Binder design against a Moorella DUF3990 domain-containing protein

This site asks one small binder to match several kinds of surface: helices with exposed hydrophobic side chains, lysine-rich and acidic loops, and a patch of tryptophans and proline. The binder has to cover the nonpolar parts without leaving nearby charges and backbone groups short of partners. The target is a DUF3990 domain-containing protein from Moorella, possibly a single domain of it, and the binder is a helical miniprotein of 75 residues.

Target sequence: MVRVFIGFHGTSKASADMILLDKRFLPSNREDEWLGKGIYFFEDDPDQAIDWCVRARKYKEWAILKTIIEAQEVLDLTRKLEWDMFLSIIKQLQGKMKQTKYKGKRLLNGVAINFICQQFPYEVVRAVFLVPGRSYPYDITNIPPVQIQICVKEERCIKSIEQWRCSNGGF

Starting binder: VSFEKIQEFLDSAKDALEKFLDKFFKKFYGEDWEEKIDKLMPDEDDEDGLFSSSQKEYLSSYGITPKEYLKALKQ

In silico complex, binder last:
Amino acid sequence: MVRVFIGFHGTSKASADMILLDKRFLPSNREDEWLGKGIYFFEDDPDQAIDWCVRARKYKEWAILKTIIEAQEVLDLTRKLEWDMFLSIIKQLQGKMKQTKYKGKRLLNGVAINFICQQFPYEVVRAVFLVPGRSYPYDITNIPPVQIQICVKEERCIKSIEQWRCSNGGF
Amino acid sequence: VSFEKIQEFLDSAKDALEKFLDKFFKKFYGEDWEEKIDKLMPDEDDEDGLFSSSQKEYLSSYGITPKEYLKALKQ
């Protein structure tokens, strides 16, 4: 079954212009990314992408790209059975590692996901993370602020790219 | 992809996991992967070892340590 996602990608204005001209993203060269190698988006939440640009990356000039993503093979870590499977795999890998030269080591989430995706044909990995904050108003609400991230492993899943917003208020 | 297929793979790798991991690291991270290993496989007793460098940078941009972030998750 094909799943469709709307992802928002925040980057520098210069990078966004190149992506729009080429009509394609280039995956990050960082080997220790959160959900492994791929192209990252905030699902349905352009404000998280803006916050990424302004607060985390501190781009002087930025743009938010809206992307339609279609995939059949999704590792969706927001779903109980898939999360339970992922946890079981990590536990088994780390347990077996104790009998190797890797004793005393652990796998970062992204490294483990890269390993899994090399063995199985996942096109997209989807996960939820707690939005960082210095404090959380749990005296007012116990509903935490979360963000859903999408890591696209296969470029063919990206069906359209358009500029949604840029710094200085333009679209 | 079924859990049964992933489980079968893990079972088949039981006696050769070290070789499978070396092959994976070499193929995915390149011939110089051993120079990157501390970044890819932190020590299990490292207090921040659950977090990649990019995650630490993101948290740091908010003035938050990995420990403070984990504390918030436990609440």
């Amino acid at each position: 079954m094909v799943r469709v996602f709307i992802g928002f990608h925040g980057t520098s204005k210069a990078s966004a212009d190149m992506i729009l001209l080429d009509k394609r993203f280039l995956p990050s060269n960082r080997e220790d990314e959160w959900l492994g190698k791929g192209i990252y988006f905030f699902e349905d939440d352009p404000d998280q992408a803006i916050d990424w640009c302004v607060r985390a990356r501190k781009y002087k000039e930025w743009a938010i790209l809206k992307t339609i993503i279609e995939a059949q093979e999704v590792l969706d870590l927001t779903r109980k059975l898939e999360w339970d499977m992922f946890l079981s795999i990590i536990k088994q890998l780390q347990g077996k590692m104790k009998q190797t030269k890797y004793k005393g080591k652990r796998l970062l989430n992204g490294v483990a996901i890269n390993f899994i995706c090399q063995q199985f044909p996942y096109e997209v990995v989807r996960a939820v993370f707690l939005v960082p904050g210095r404090s959380y108003p749990y005296d007012i609400t116990n509903i935490p602020p979360v963000q859903i991230q999408i890591c696209v492993k296969e470029e063919r899943c990206i069906k359209s790219i358009e500029q949604w917003r840029c710094s200085n208020g333009g679209f | 992809v079924s859990f049964e297929k992933i489980q079968e793979f893990l079972d088949s790798a039981k006696d050769a996991l070290e070789k499978f991991l070396d092959k994976f690291f070499k193929k995915f991270y390149g011939e110089d992967w051993e120079e990157k290993i501390d970044k890819l496989m932190p020590d299990e007793d490292d207090e921040d070892g659950l977090f990649s460098s990019s995650q630490k940078e993101y948290l740091s941009s908010y003035g938050i340590t990995p420990k403070e972030y984990l504390k918030a998750l436990k609440q």

All structures and binding effects here are computed, not measured, and may be mistaken. Substitutions are always in the binder. Each variant is built on and compared with the reference, the best design up to that point.

1. L17F, F25Y and S61A together are predicted to bind much better, and this variant becomes the reference. In helix 1, L17 lay against target K96 and M97, whereas F17 reaches target L93, M97, L107 and F115. Y25 keeps target Y102 but leaves V111, and A61 in helix 3 keeps target A56 but leaves R55. A ring filling a hydrophobic hollow is the likeliest explanation, though no substitution is tested alone.

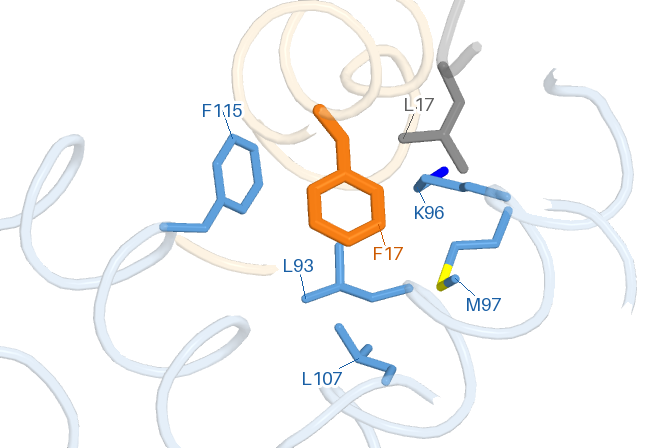
L17F among target L93, K96, M97, L107 and F115, with the old side chain in gray, the new one in orange and target residues in blue. Dashes in these pictures mark polar contacts in a single prediction; the text follows the consensus of the predictions, so the two can differ.

2. With K5D, D22E and E34D, predicted affinity decreases. Both acids keep their charge but change length, and both lose their salt bridges to target K101. E22 also gives up a hydrogen bond to target Y102, while position 5 remains peripheral. Pairing with this lysine seems to depend on reach as well as charge.

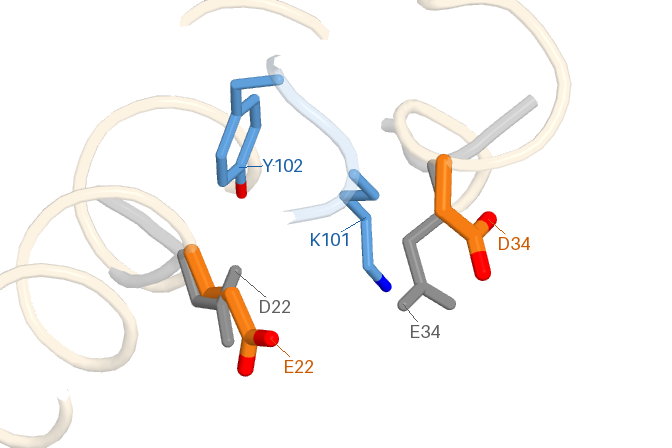
D22E and E34D beside target K101 and Y102.

3. The combination of Q7A, D11E, D43P and E57D ranks lower. A7 cannot make the hydrogen bond to target Q92, and P43, in the loop after helix 2, drops the salt bridge to target K105. E11 gains a backbone hydrogen bond with target K96, and D57 pairs with target R30. The losses apparently outweigh these gains, and proline may also constrain the loop.

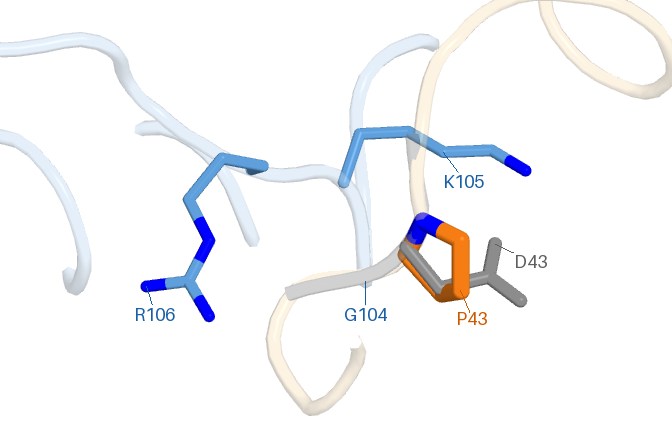
D43P near target G104, K105 and R106.

4. I6Y, K14R, I37L and L50F are expected to hurt considerably. Y6 keeps the hydrophobic partners of I6 and adds a hydrogen bond to target Y122, and R14 and F50 also keep their neighbors. L37 in helix 2 retains target Y102 but loses K101 and K105, and binder V1 loses its hold on target E73 and P121. These shape changes may disturb a close fit, but the contacts hardly explain so large a drop.

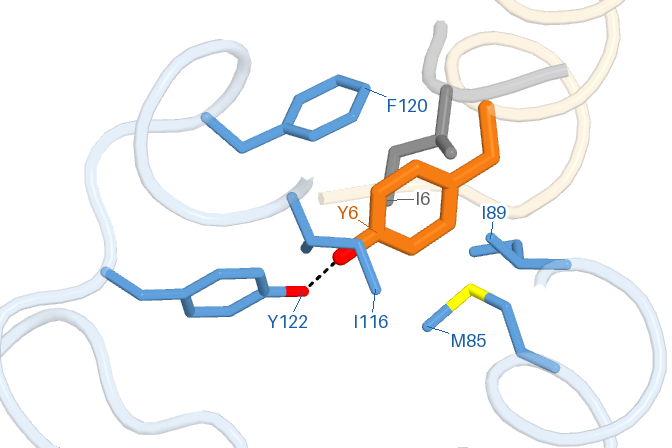
I6Y with target M85, I89, I116, F120 and Y122.

5. A variant carrying V1L, K5A, L10V and Y58L is predicted to bind far worse. L1 loses target Y122 and the backbone hydrogen bond with target E73, and the shorter V10 no longer reaches target I89. In helix 3, Y58 rested on target W34, W52, A56 and P132 and hydrogen-bonded to Q147, while L58 touches only W52 and F129. A5 settles against target F120. With both ends of the interface weakened, the cause is uncertain.

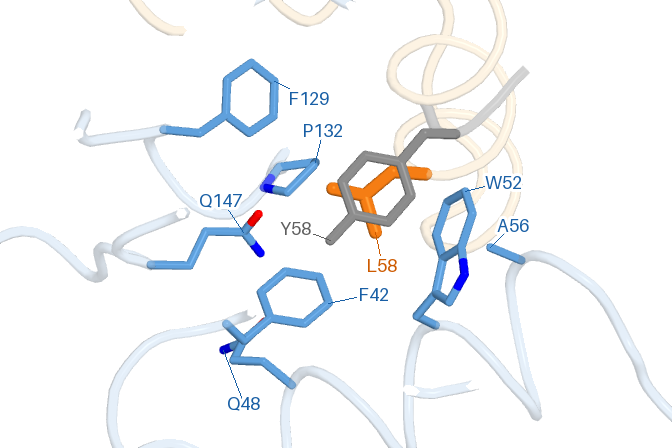
Y58L with target W52, A56, F129, P132 and Q147.

6. Predicted affinity decreases sharply with V1K, D38S, Y58N and A72V. V1 sat on target F120, P121 and Y122, but K1 finds no stable partner, plausibly because a charged chain suits that nonpolar patch poorly. N58 keeps only target W34 and W52, and S38 loses a backbone hydrogen bond with target K105. V72 in helix 4 adds contact with target L130, evidently without compensating.

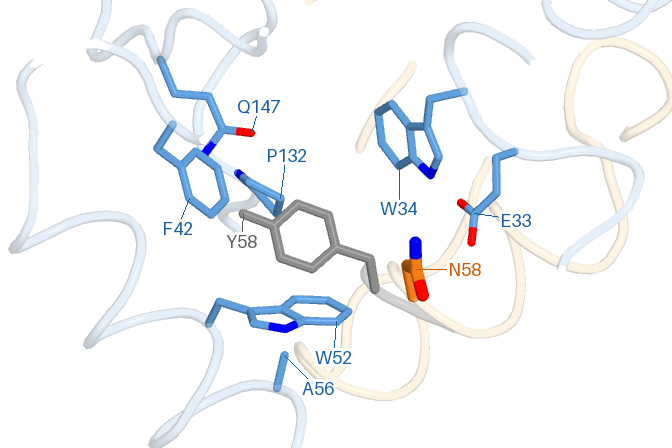
Y58N with target W34, W52, A56, P132 and Q147.

7. F9L, K14D, D38Y and E44G are predicted to be strongly deleterious. L9 falls short of target F115, and D14 trades packing on target K96 and Q99 for a salt bridge to K96. Y38 and G44 preserve their backbone hydrogen bonds, but G44 no longer packs against target G104. Lost side-chain packing and a more flexible loop could both contribute.

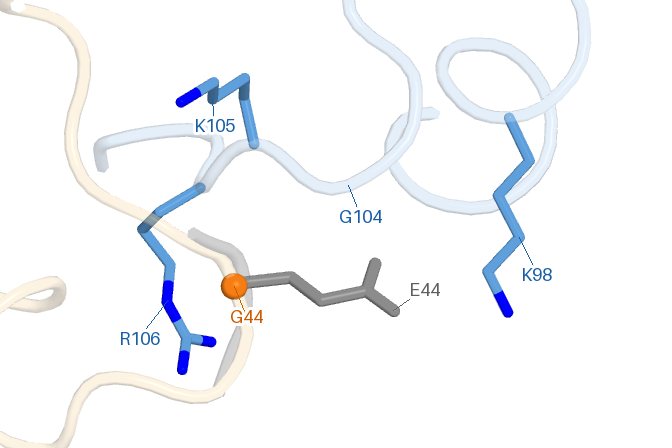
E44G beside target K98, G104, K105 and R106.

8. The variant with L10E, Y25M, K27H and D45E ranks lower. L10 lay on target I89 and L93, whereas E10 makes no lasting contact, and the binder shifts on the target. H27 loses the salt bridge to target E31, M25 moves from target Y102 to V111, and position 45 stays marginal. Placing a carboxylate against a hydrophobic helix face is a likely source of the penalty.

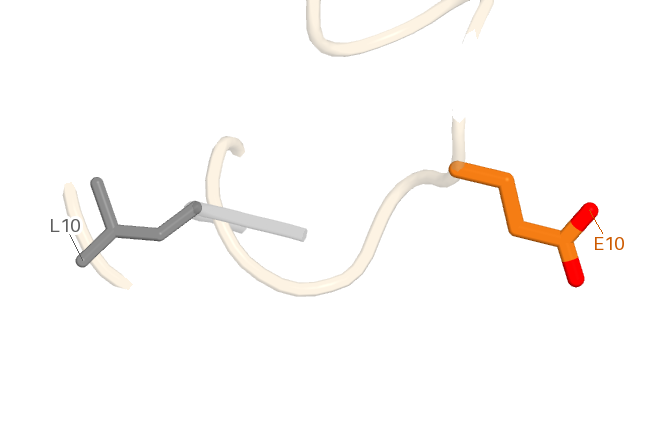
L10E, with the old binder laid onto the new pose and no target residue close enough to draw.

9. D11S, K14L, K27R and D45E are predicted to bind worse. L14 turns to target Q92 and L93, leaving K96 and Q99, where the long lysine chain had rested. R27 preserves the salt bridge to target E31, and positions 11 and 45 have little contact either way. Position 14 is the main suspect, though the contact changes are modest.

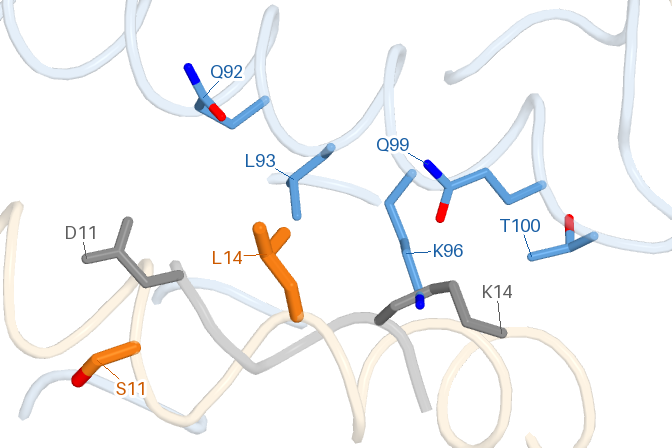
K14L and D11S near target Q92, L93, K96 and Q99.

10. With F17A, L21Q and S54D, the design is predicted to bind much worse. A17 vacates the hollow formed by target L93, M97, L107 and F115, and Q21 stays on target Y102 but loses a backbone hydrogen bond. At the start of helix 3, D54 gains a salt bridge to target R30 while sitting close to the like charges of D32 and E33. Both the empty hollow and the repulsion probably cost affinity.

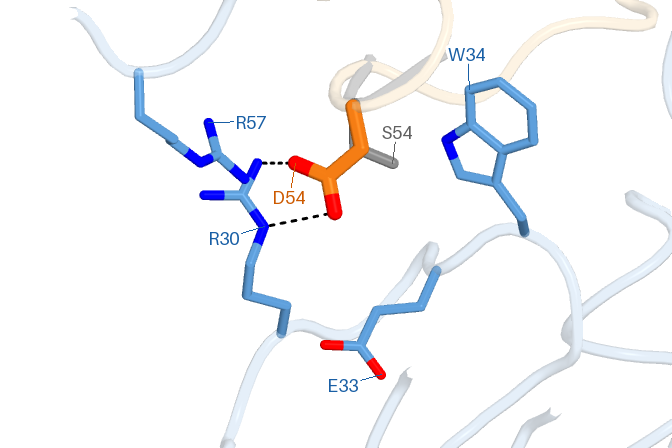
S54D among target R30, E33, W34 and R57.

11. L10F, K14T and F51I rank far lower. F10 keeps target I89 and L93 and adds F115, I116 and F120. T14 hydrogen-bonds to target K96 but leaves Q99, and position 51 loses only a glancing contact. Farther along helix 1, binder F20, F24 and F28 all lose packing. The larger ring may push the helix out of place, so more local contact need not mean a better fit.

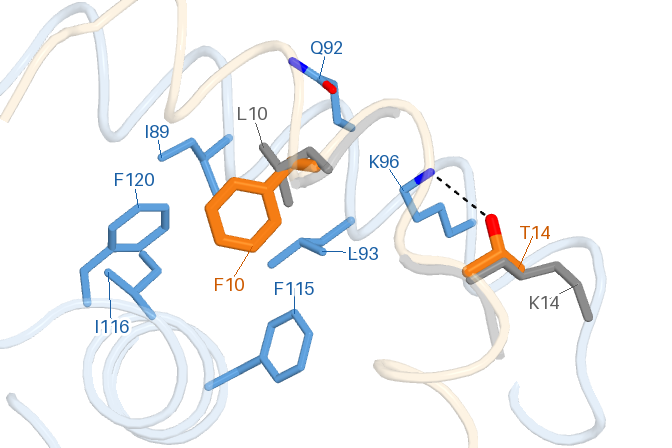
L10F and K14T with target I89, L93, K96, F115, I116 and F120.

12. F28N, D38S and Y58I are predicted to be about neutral, and the reference stays. N28 leaves target D32, while S38 this time keeps its backbone hydrogen bond with target K105. I58 holds target W34 and W52 but gives up A56, P132 and Q147. The tyrosine and its hydrogen bond therefore look dispensable, and the large drops in variants 5 and 6 may owe more to other substitutions, such as those at position 1.

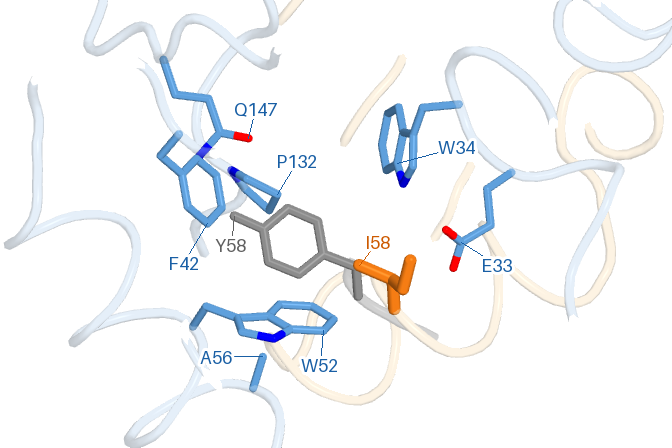
Y58I with target W34, W52, A56, P132 and Q147.

13. Predicted affinity decreases with Q7H, L10N, F17I and L59W. H7 loses the hydrogen bond to target Q92, and polar N10 detaches from target I89 and L93. I17 still touches target L93 and F115 but misses M97 and L107, consistent with a hollow that suits a larger ring. W59 merely keeps the existing contact with target P132.

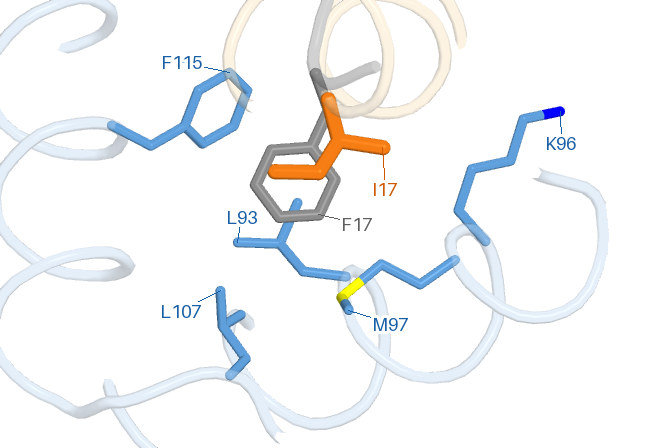
F17I among target L93, K96, M97, L107 and F115.

14. F3W, F28M, D43Y and I64V are expected to help, and this variant becomes the reference. F3 touched only target M85, whereas the broader W3 covers E82, M85 and I89. V64 sits more closely on target P132 and G133, and M28 only grazes target D32. Y43 packs along target K105 in place of the salt bridge, so losing that bridge is unlikely to be the whole explanation for variant 3. The gain plausibly comes from added packing, but cannot be assigned to one substitution.

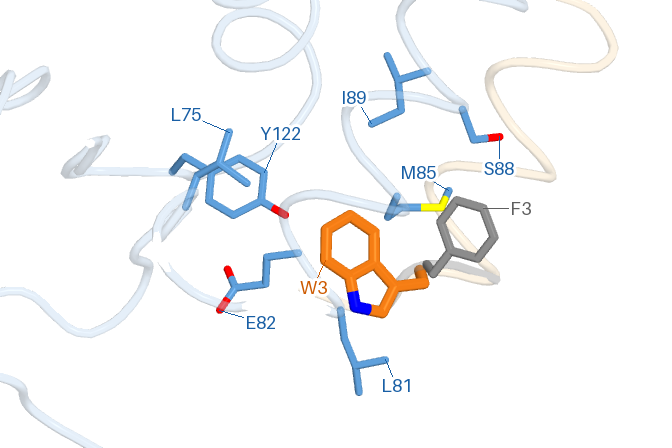
F3W with target E82, M85, I89 and Y122.

15. E18D, E44Y, E57L and L59K are predicted to bind far worse. The shorter D18 loses the salt bridge to target K101, and L57 loses the one to target R30. K59 keeps target P132 but leaves W34. Y44 retains its backbone hydrogen bonds and exchanges packing on target G104 for Q94 and R106. The new ring contacts apparently cannot offset the lost charge pairs and tryptophan packing.

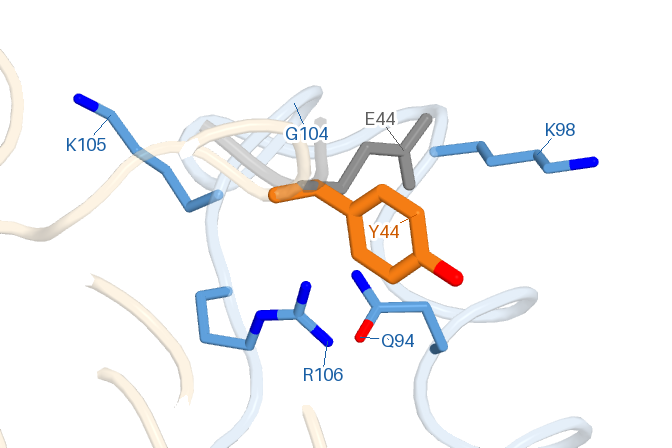
E44Y near target Q94, K98, G104, K105 and R106.

The best design is variant 14, which ranks far above the start and has a confidently predicted interface. It carries L17F, F25Y and S61A from variant 1, plus F3W, F28M, D43Y and I64V.

Final binder: VSWEKIQEFLDSAKDAFEKFLDKFYKKMYGEDWEEKIDKLMPYEDDEDGLFSSSQKEYLSAYGVTPKEYLKALKQ

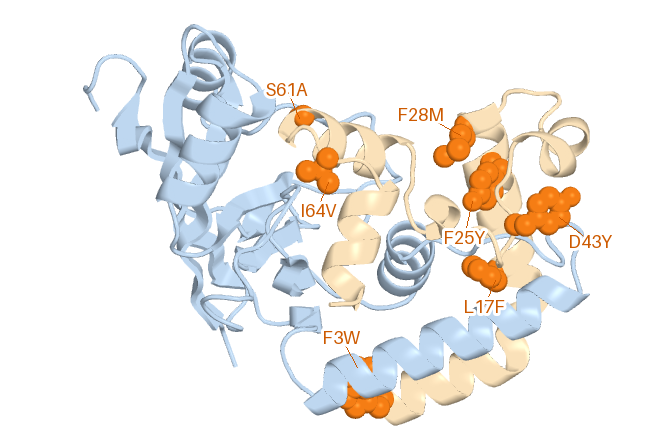
The final complex, with the target in pale blue, the binder in pale orange and side chains that differ from the start as orange spheres.

The predictions favor a closely fitted hydrophobic face on binder helix 1, although each preference is inferred from grouped substitutions. That face has valine at 1 against target F120, P121 and Y122, a broad aromatic at 3 over target M85 and I89, and phenylalanine at 17 between target L93, M97, L107 and F115. Position 10 favors leucine, since smaller, larger and polar replacements all appear in lower-ranked variants. Binder I6, Q7, F9 and K14 are also best retained.

Around target K101, the predictions favor acids of the original lengths: binder E18, D22 and E34. The following binder loop forms backbone hydrogen bonds with target G104 to R106, and accepts tyrosine at 43 while favoring glutamate at 44. Helix 3 covers target W34, W52 and P132 with nonpolar side chains, with tyrosine or isoleucine tolerated at 58 and leucine preferred at 59. The changes to avoid are charges on the hydrophobic face, a smaller residue at 17, an acid at 54 beside target D32 and E33, and extra bulk at 6 or 10.